Our target was a HEAT repeat domain-containing protein from a Thorarchaeota archaeon, or possibly just one domain of that protein. Its sequence was: MVDELLREIKSEDQQVVLNAIDRLGILPDSDATSALTACLKDPRYMVRLFAAVQLGERKDPSAIPSLIESLHDSSLFVRQTAAGALENIGGPKALAAVKKAEAEGLLLDELPDGIILGPV

The site lay mostly on helices, where exposed hydrophobic side chains sat among polar and acidic ones. The binder was a nanobody of 124 residues, and it began as: QVQLVESGGSLVQPGGSLRLSCAASGRAIIDYSVGWFRQAPGKEREFVAAISGGDGSTNYADSAKGRFTLSRDNTKNTVYLQMNSLKPDDTAVYYCAATLSKRGLYLLETYAYWGQGTQVTVSS

Predicted complex (target, then binder):
């Protein structure tokens, strides 16, 4: 039942929340999509990142507006993951939003100090 | 939940070859980008190579270019890292990781799911 997962996503224990997000990701219930979009607002960036992954894997277009908002997340990694999720869902609105975010420099692959990385 | 299991790590002589496998379960890996990272004793985990979930493009760290090759077998839900011309400096635990992002694939923080690692030792 999704009700237990709805309680678990409110836990202070990050690992409990991440496990619940993974389980919500495979449920067919529309309540699962709503719960995952709520997780996109969690103060912990790992929770937001995992939620974006699962929303993208579900390929449910109802998540597109919330994922577009995540293109402006404070974490670069959440922004990049939301873009990947939108690309995986597809459709003109999702893809246009990713293109706009990229043009605005929100999705940049900036290198950490001292790390040698390949091209984008 | 995506579960990743690495295998294929072994002891090998310098100049030898190994093929590492990253087998995924729980989800089809075709939509995910998969990265390989390695960690030698006393060092930080570093990027080796990644294959993008989008167009399947590959990127390699300078230390891997020309020696390592990524491939993906969707029927086995597995990504392979072929490692040739191995050197003692390649000795490390090798980890695979997965993300839905198609960007920042060389950054540890991009990856949501991680395997437990496989040991590669290159020594005479």
């Amino acid at each position: 039942m999704v009700d237990e997962l709805l309680r678990e996503i409110k836990s202070e224990d990050q690992q409990v929340v991440l496990n619940a997000i993974d389980r919500l990701g495979i449920l067919p219930d529309s309540d699962a999509t709503s719960a995952l979009t709520a997780c996109l607002k969690d103060p912990r960036y790992m929770v937001r990142l995992f939620a974006a992954v699962q929303l993208g894997e579900r390929k449910d277009p109802s998540a597109i507006p919330s994922l577009i908002e995540s293109l402006h997340d404070s974490s670069l990694f959440v922004r990049q993951t939301a873009a990947g999720a939108l690309e995986n869902i597809g459709g003109p609105k999702a893809l246009a939003a990713v293109k706009k975010a990229e043009a605005e420099g929100l999705l940049l692959d900036e290198l950490p100090d001292g790390i040698i990385l390949g091209p984008v | 939940q995506v579960q990743l299991v690495e295998s294929g790590g072994s002891l090998v002589q310098p100049g030898g070859s190994l093929r590492l496998s990253c087998a995924a379960s729980g989800r089809a890996i075709i939509d995910y980008s998969v990265g390989w990272f390695r960690q030698a004793p006393g060092k930080e985990r570093e990027f080796v190579a990644a294959i993008s979930g989008g167009d399947g493009s590959t990127n390699y760290a300078d230390s891997a270019k020309g020696r390592f090759t990524l491939s993906r077998d969707n029927t086995k839900n597995t990504v392979y890292l072929q490692m040739n011309s191995l050197k003692p400096d390649d000795t490390a635990v090798y980890y695979c990781a997965a993300t839905l992002s198609k960007r920042g694939l060389y950054l540890l923080e991009t990856y949501a799911y991680w395997g437990q690692g496989t040991q590669v030792t290159v020594s005479s």

All the structures and binding effects that follow came from computation, and none was measured. Residues are numbered sequentially along each chain, without an antibody numbering scheme.

At the start, the nanobody's CDR1 loop lay near target Val53, Glu57 and Asn88. Its CDR3 loop covered target Phe50, Phe77 and Gln80 and reached the acidic Glu87 and Glu102. Each mutant was made from the best design so far, which I will call the reference, and was compared with it.

The first mutant changed threonine 110 to valine in CDR3. The threonine had only grazed target Phe77, Gln80 and Thr81. Were the binder to take on this substitution, the predicted result would be a large improvement in binding. Val110 settled against Phe77, and binder Ser101 gained a hydrogen bond to the backbone of target Gln80. Valine has nearly the shape of threonine, with a methyl in place of the hydroxyl, so it probably suited the aromatic ring better without needing more room. This mutant became the reference.

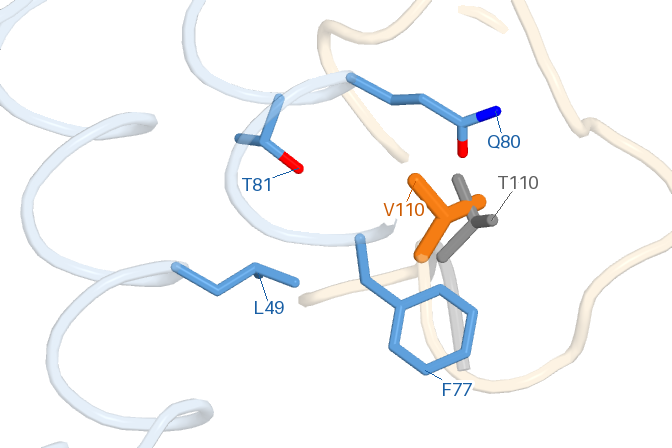
Threonine 110 to valine, with the old side chain in gray, the new one in orange, and target Leu49, Phe77, Gln80 and Thr81 in blue. Throughout, dashed lines are the polar contacts of just the one model drawn; some don't hold up in repeat predictions, and the text doesn't count them.

The next mutant combined arginine 27 to asparagine, tyrosine 32 to isoleucine and alanine 112 to methionine. Arg27 had made a salt bridge with target Glu57 and a hydrogen bond to the backbone of Gly25. Tyr32 had rested on target Val53 and Glu57, hydrogen bonding to the latter, and Ala112 had touched target Phe50. Upon these substitutions, the complex was predicted to form far less readily. The binder shifted, Asn27 and Ile32 found no stable partners, and Met112 lay against Val53 and Glu57. A looser CDR1 and added bulk at 112 may both have contributed, but their effects could not be separated.

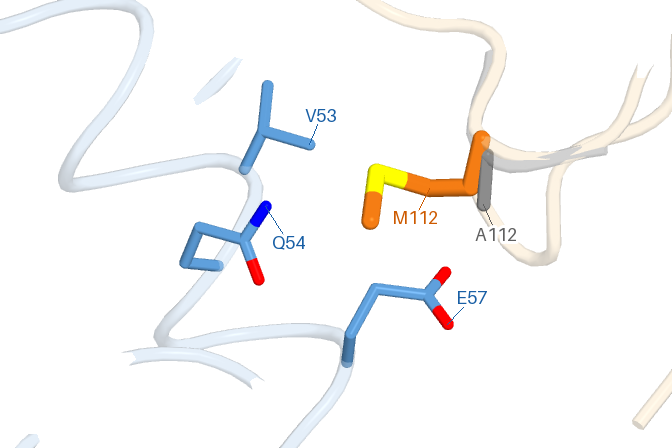
Alanine 112 to methionine near target Val53, Gln54 and Glu57, with the old binder laid onto the new pose.

Within CDR3, another mutant changed threonine 99 to glutamine, serine 101 to leucine and tyrosine 106 to phenylalanine. Ser101 had sat against target Gln80 and bonded to its backbone, while Thr99 and Tyr106 had only brushed target Thr81 and Asp109, respectively. Predicted affinity after these substitutions was greatly reduced. No reliable bound arrangement emerged, so there were no new contacts to read. One possibility was that leucine was too large for the serine's place.

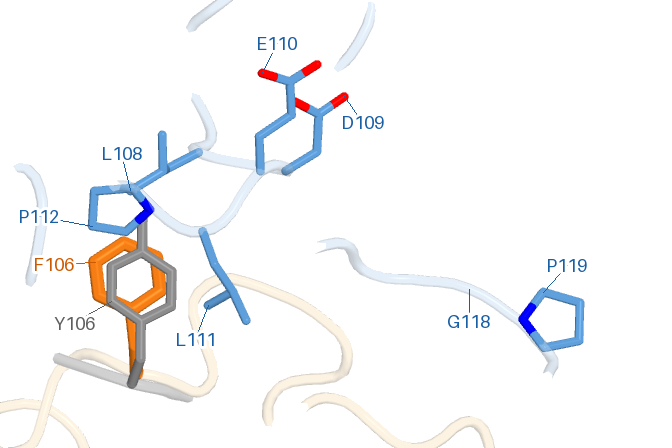
Tyrosine 106 to phenylalanine, with target residues including Asp109, Leu111 and Pro112.

Then came tyrosine 32 to tryptophan alone, at the CDR1 position that met target Val53 and Glu57. Were the binder to carry this substitution, we would expect essentially no change in binding. Tryptophan kept both contacts and the hydrogen bond to Glu57, although binder Asp31 lost its contacts next door. Either aromatic side chain, each with a hydrogen bond donor, apparently served here. The reference kept its tyrosine.

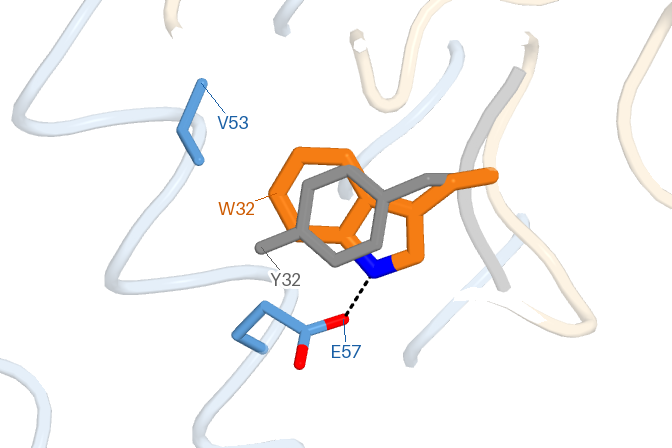
Tyrosine 32 to tryptophan beside target Val53 and Glu57.

The following mutant carried arginine 27 to isoleucine, serine 101 to arginine and glutamate 109 to aspartate. Arg27 had engaged target Gly25 and Glu57, Ser101 had held target Gln80, and binder Glu109 had leaned on target Phe77. With these substitutions, the modelled complex formed far less readily. The binder could not be placed with confidence. Crowding by a long arginine at 101 was plausible, though the other two substitutions could not be excluded.

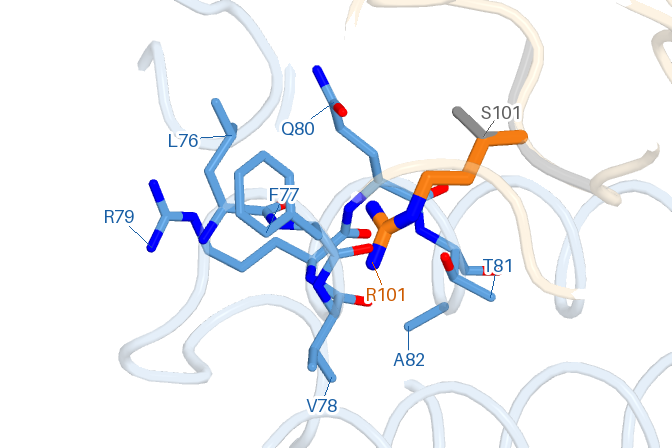
Serine 101 to arginine near target Phe77, Gln80 and Thr81, with the mutant laid onto the earlier design's pose.

Next were lysine 102 to serine, glycine 104 to lysine and leucine 107 to isoleucine. Lys102 had formed a salt bridge with target Glu87, Gly104 had skimmed target Gln80, and binder Leu107 had lain against target Phe77. Computed affinity for the target fell sharply. No dependable model of the complex was obtained. Serine could not have kept the salt bridge, and replacing glycine may have restricted the loop's shape, but the cause remained open.

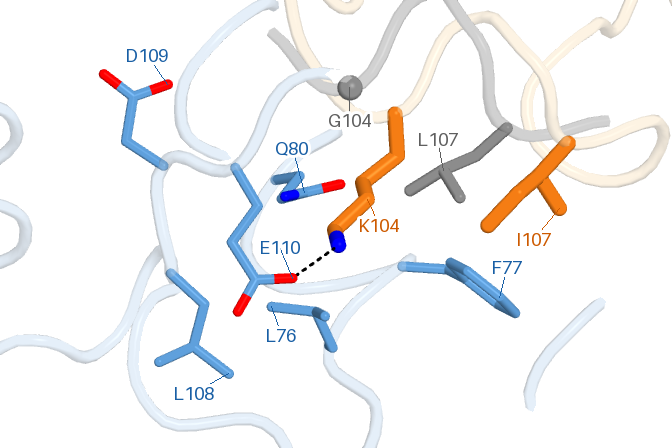
Glycine 104 to lysine and leucine 107 to isoleucine, with target residues including Phe77, Gln80 and Asp109.

Another mutant joined serine 101 to histidine, arginine 103 to tyrosine and valine 110 to leucine. Ser101 had bonded to target Gln80, and Val110 had touched target Phe77. Arg103 had stretched along target Gln80 and Leu107 and made salt bridges with target Glu87 and Glu102. Were the binder to adopt all three, the predicted result would be a large loss of binding. Its position on the target became uncertain. Removing a positive charge from an acidic patch and enlarging two small contact residues were each possible reasons.

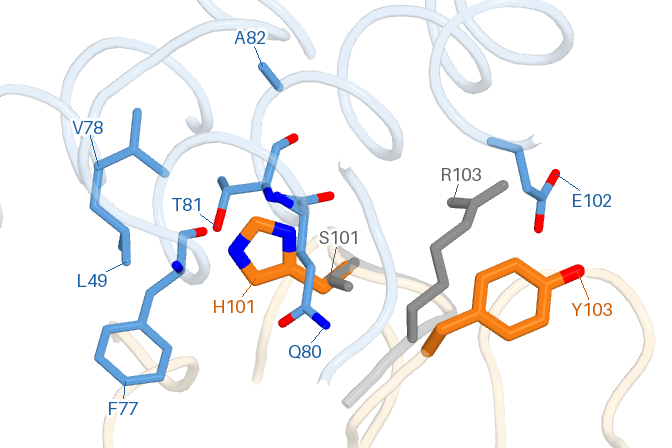
Arginine 103 to tyrosine and serine 101 to histidine near target Phe77, Gln80 and Glu102, with the mutant laid onto the earlier design's pose.

Serine 101 to glycine was then tried alone, at the position that sat against target Gln80 and bonded to its backbone. Upon this substitution, the complex was predicted to form much less readily. Gly101 made only glancing contact with target Gln80 and Gly84. Binder Leu100 exchanged target Ala85 for Glu57, and the backbone of binder Arg103 gained a hydrogen bond to Gln80. This mutant isolated the serine's importance, which probably came from its hydrogen bond and from keeping the loop less flexible than glycine would.

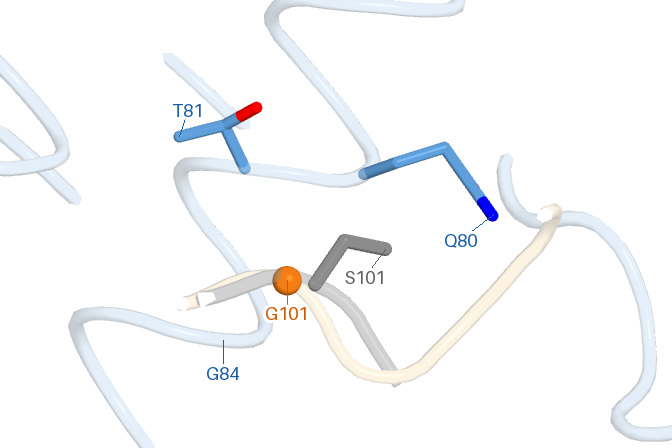
Serine 101 to glycine beside target Gln80, Thr81 and Gly84.

The next combination was arginine 103 to phenylalanine, tyrosine 106 to phenylalanine and alanine 112 to arginine. Arg103 had paired with target Glu87 and Glu102, Tyr106 had scarcely reached target Asp109, and Ala112 had met target Phe50. Expected affinity afterward was much lower. Yet Phe103 lay against target Gln80, Ala83, Leu107 and Asp109, Phe106 reached target Ile116, and Arg112 kept Phe50 while forming a salt bridge with target Asp22. These additions may have failed to repay the lost salt bridges at 103, although that substitution was never tested alone.

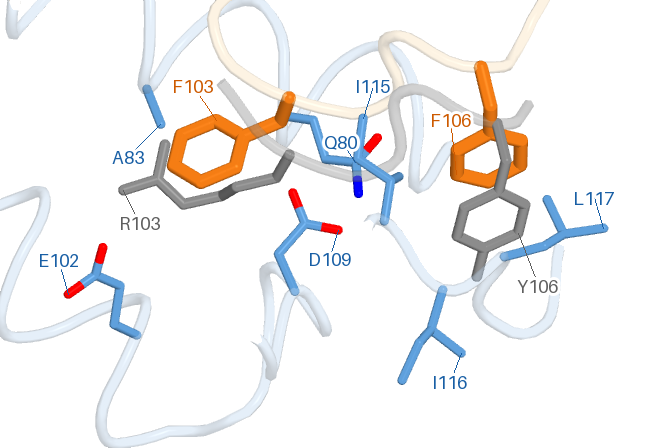
Arginine 103 to phenylalanine and tyrosine 106 to phenylalanine, with target residues including Gln80, Glu102, Asp109 and Ile116.

A single substitution followed, lysine 102 to arginine, where the lysine had paired with target Glu87. Were the binder to take this on, the computed result would be a loss of binding. Arginine kept the salt bridge and also pressed against Glu87. Binder Tyr106 reached target Leu111, while binder Arg103 traded its packing against target Gln80 for a backbone hydrogen bond. The broader side chain may have disturbed its neighbour, but the contacts did not clearly explain the loss.

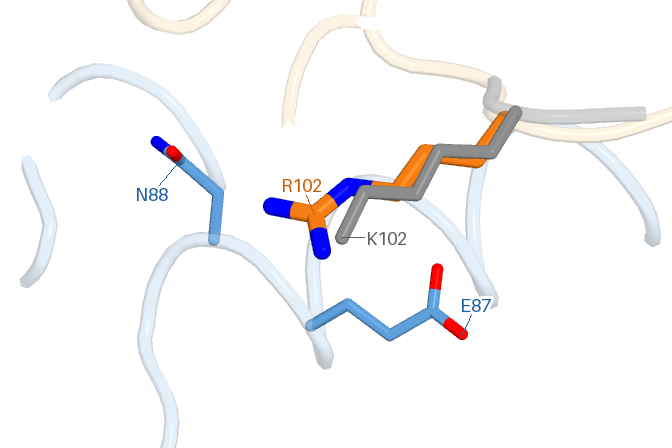
Lysine 102 to arginine beside target Glu87 and Asn88.

The next mutant changed aspartate 31 to asparagine, tyrosine 106 to aspartate and leucine 107 to asparagine. Asp31 had touched target Asn88 and paired with target Lys59, while lying near the like charge of target Glu57. Tyr106 had brushed target Asp109, and binder Leu107 had rested on target Phe77. Upon these substitutions, the modelled complex formed more readily. Asn31 gave up the salt bridge but hydrogen bonded to Asn88, and Asn107 kept the Phe77 contact while bonding to target Asp109. Neutral amides probably suited these acidic surroundings. Asp106, however, brought a negative charge close to that same aspartate, so not every substitution necessarily helped. All three joined Val110 in the new reference.

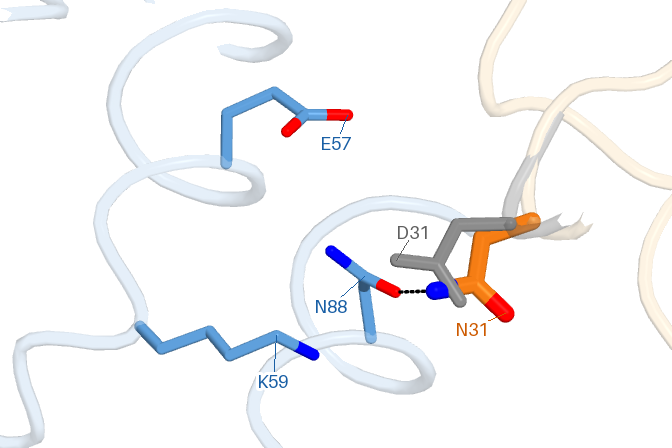
Aspartate 31 to asparagine among target Glu57, Lys59 and Asn88.

On that background came glutamate 109 to asparagine, at a binder position that leaned on target Phe77. Predicted affinity after this substitution was about the same. Asparagine touched the same ring, suggesting that the contact needed neither the charge nor the full length of glutamate. The reference retained Glu109.

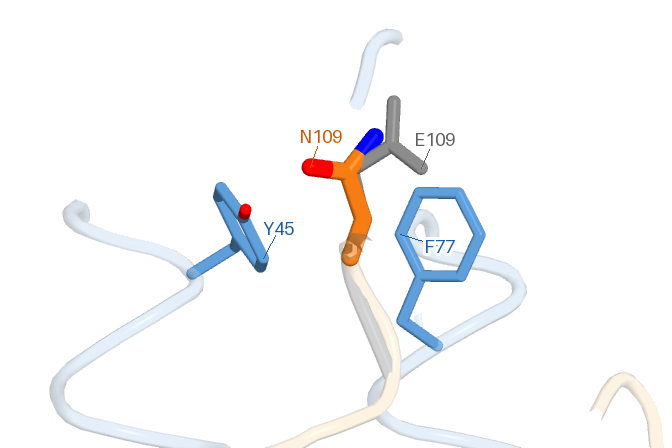
Glutamate 109 to asparagine near target Tyr45 and Phe77.

Another mutant combined arginine 103 to leucine, asparagine 107 to methionine and alanine 112 to methionine. Arg103 had bridged target Glu87 and Glu102, Asn107 had engaged target Phe77 and Asp109, and Ala112 had touched target Phe50. Were the binder to accept these substitutions, a large loss of binding would be expected. No trustworthy placement on the target was found. Hydrophobic side chains at 103 and 107 could not have maintained the polar bonds to the target's acids, which offered a likely but unproven explanation.

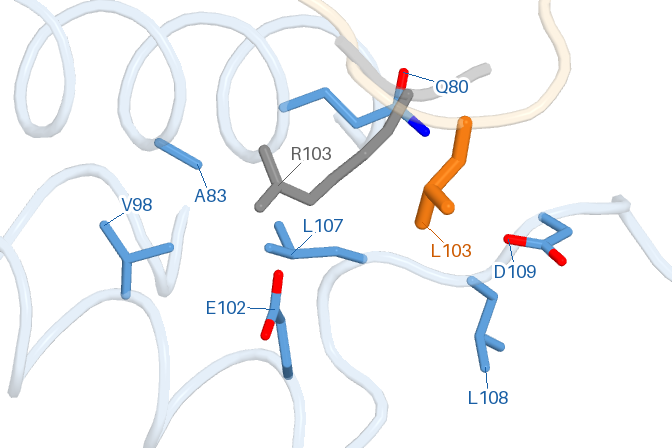
Arginine 103 to leucine, with target residues including Gln80, Ala83, Glu102 and Leu107.

Asparagine 107 to leucine then put the starting residue back where the amide had contacted target Phe77 and Asp109. Upon this reversal, the complex was predicted to form far less readily. Leucine still met Phe77 but could not hydrogen bond to Asp109. Farther away, binder Gln1 left target Asp22, and binder Arg27 and Asn31 lost hydrogen bonds to target Gln54 and Asn88, respectively. Asn107 therefore mattered in this background, perhaps because its hydrogen bond helped to seat the whole binder.

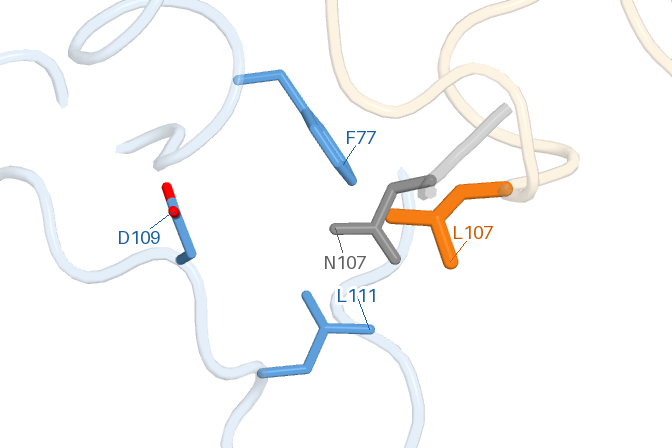
Asparagine 107 to leucine near target Phe77, Asp109 and Leu111.

Arginine 27 to asparagine was also tried by itself. In the reference, Arg27 had bonded to target Gln54 and the backbone of Gly25 and formed a salt bridge with Glu57. Computed affinity after the substitution was essentially unchanged. Asn27 hardly reached Glu57, binder Asn31 lost target Asn88, and binder Tyr113 lost its hydrogen bond to target Asp22. Binder Gln1, however, made new interactions with target Asp22, Ile26 and Glu57, which may have compensated. Arg27 thus seemed replaceable despite its contacts, though the reference kept it.

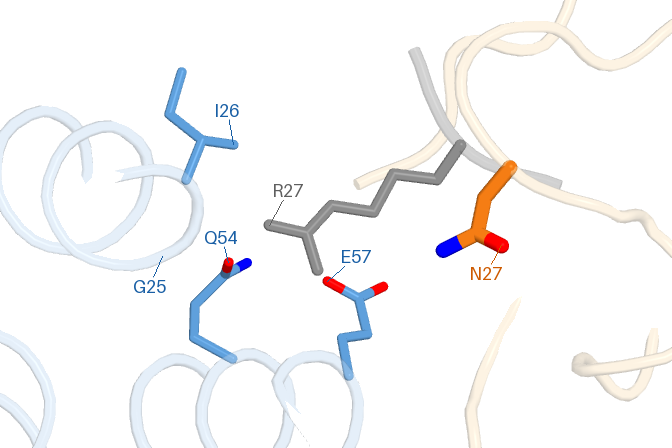
Arginine 27 to asparagine near target Gly25, Ile26, Gln54 and Glu57.

The best design overall carried aspartate 31 to asparagine, tyrosine 106 to aspartate, leucine 107 to asparagine and threonine 110 to valine. It was predicted to bind far better than the starting nanobody, with a confidently modelled interface. Its sequence was: QVQLVESGGSLVQPGGSLRLSCAASGRAIINYSVGWFRQAPGKEREFVAAISGGDGSTNYADSAKGRFTLSRDNTKNTVYLQMNSLKPDDTAVYYCAATLSKRGLDNLEVYAYWGQGTQVTVSS

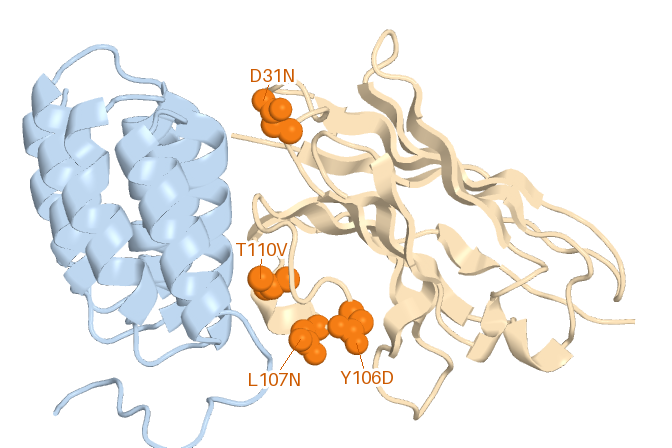
The whole final complex, with the target in pale blue, the binder in pale orange, and the side chains that differ from the start as orange spheres.

So what did this target want from a binder? The predictions most clearly favored three features of CDR3: a compact hydrophobic valine at 110 against target Phe77, a small hydrogen-bonding serine at 101 against target Gln80, and an asparagine at 107 that could touch Phe77 while bonding to target Asp109. They also preferred lysine to arginine at 102. Arginine at 103, facing target Glu87 and Glu102, and alanine at 112, against target Phe50, looked worth keeping, though that evidence came only from combined substitutions. Binder Leu100, on target Val53, and Tyr113, on target Phe50 and Asp22, also carried the interface but were never varied.

In CDR1, the predictions accepted tyrosine or tryptophan at 32, and the best design had a neutral amide at 31. Binder positions 27 and 109 each tolerated asparagine. The changes to avoid, by these predictions, were glycine at 101, leucine in place of Asn107, and combinations that put bulk at 101 or exchanged the positive charge at 103 for a hydrophobic or aromatic side chain.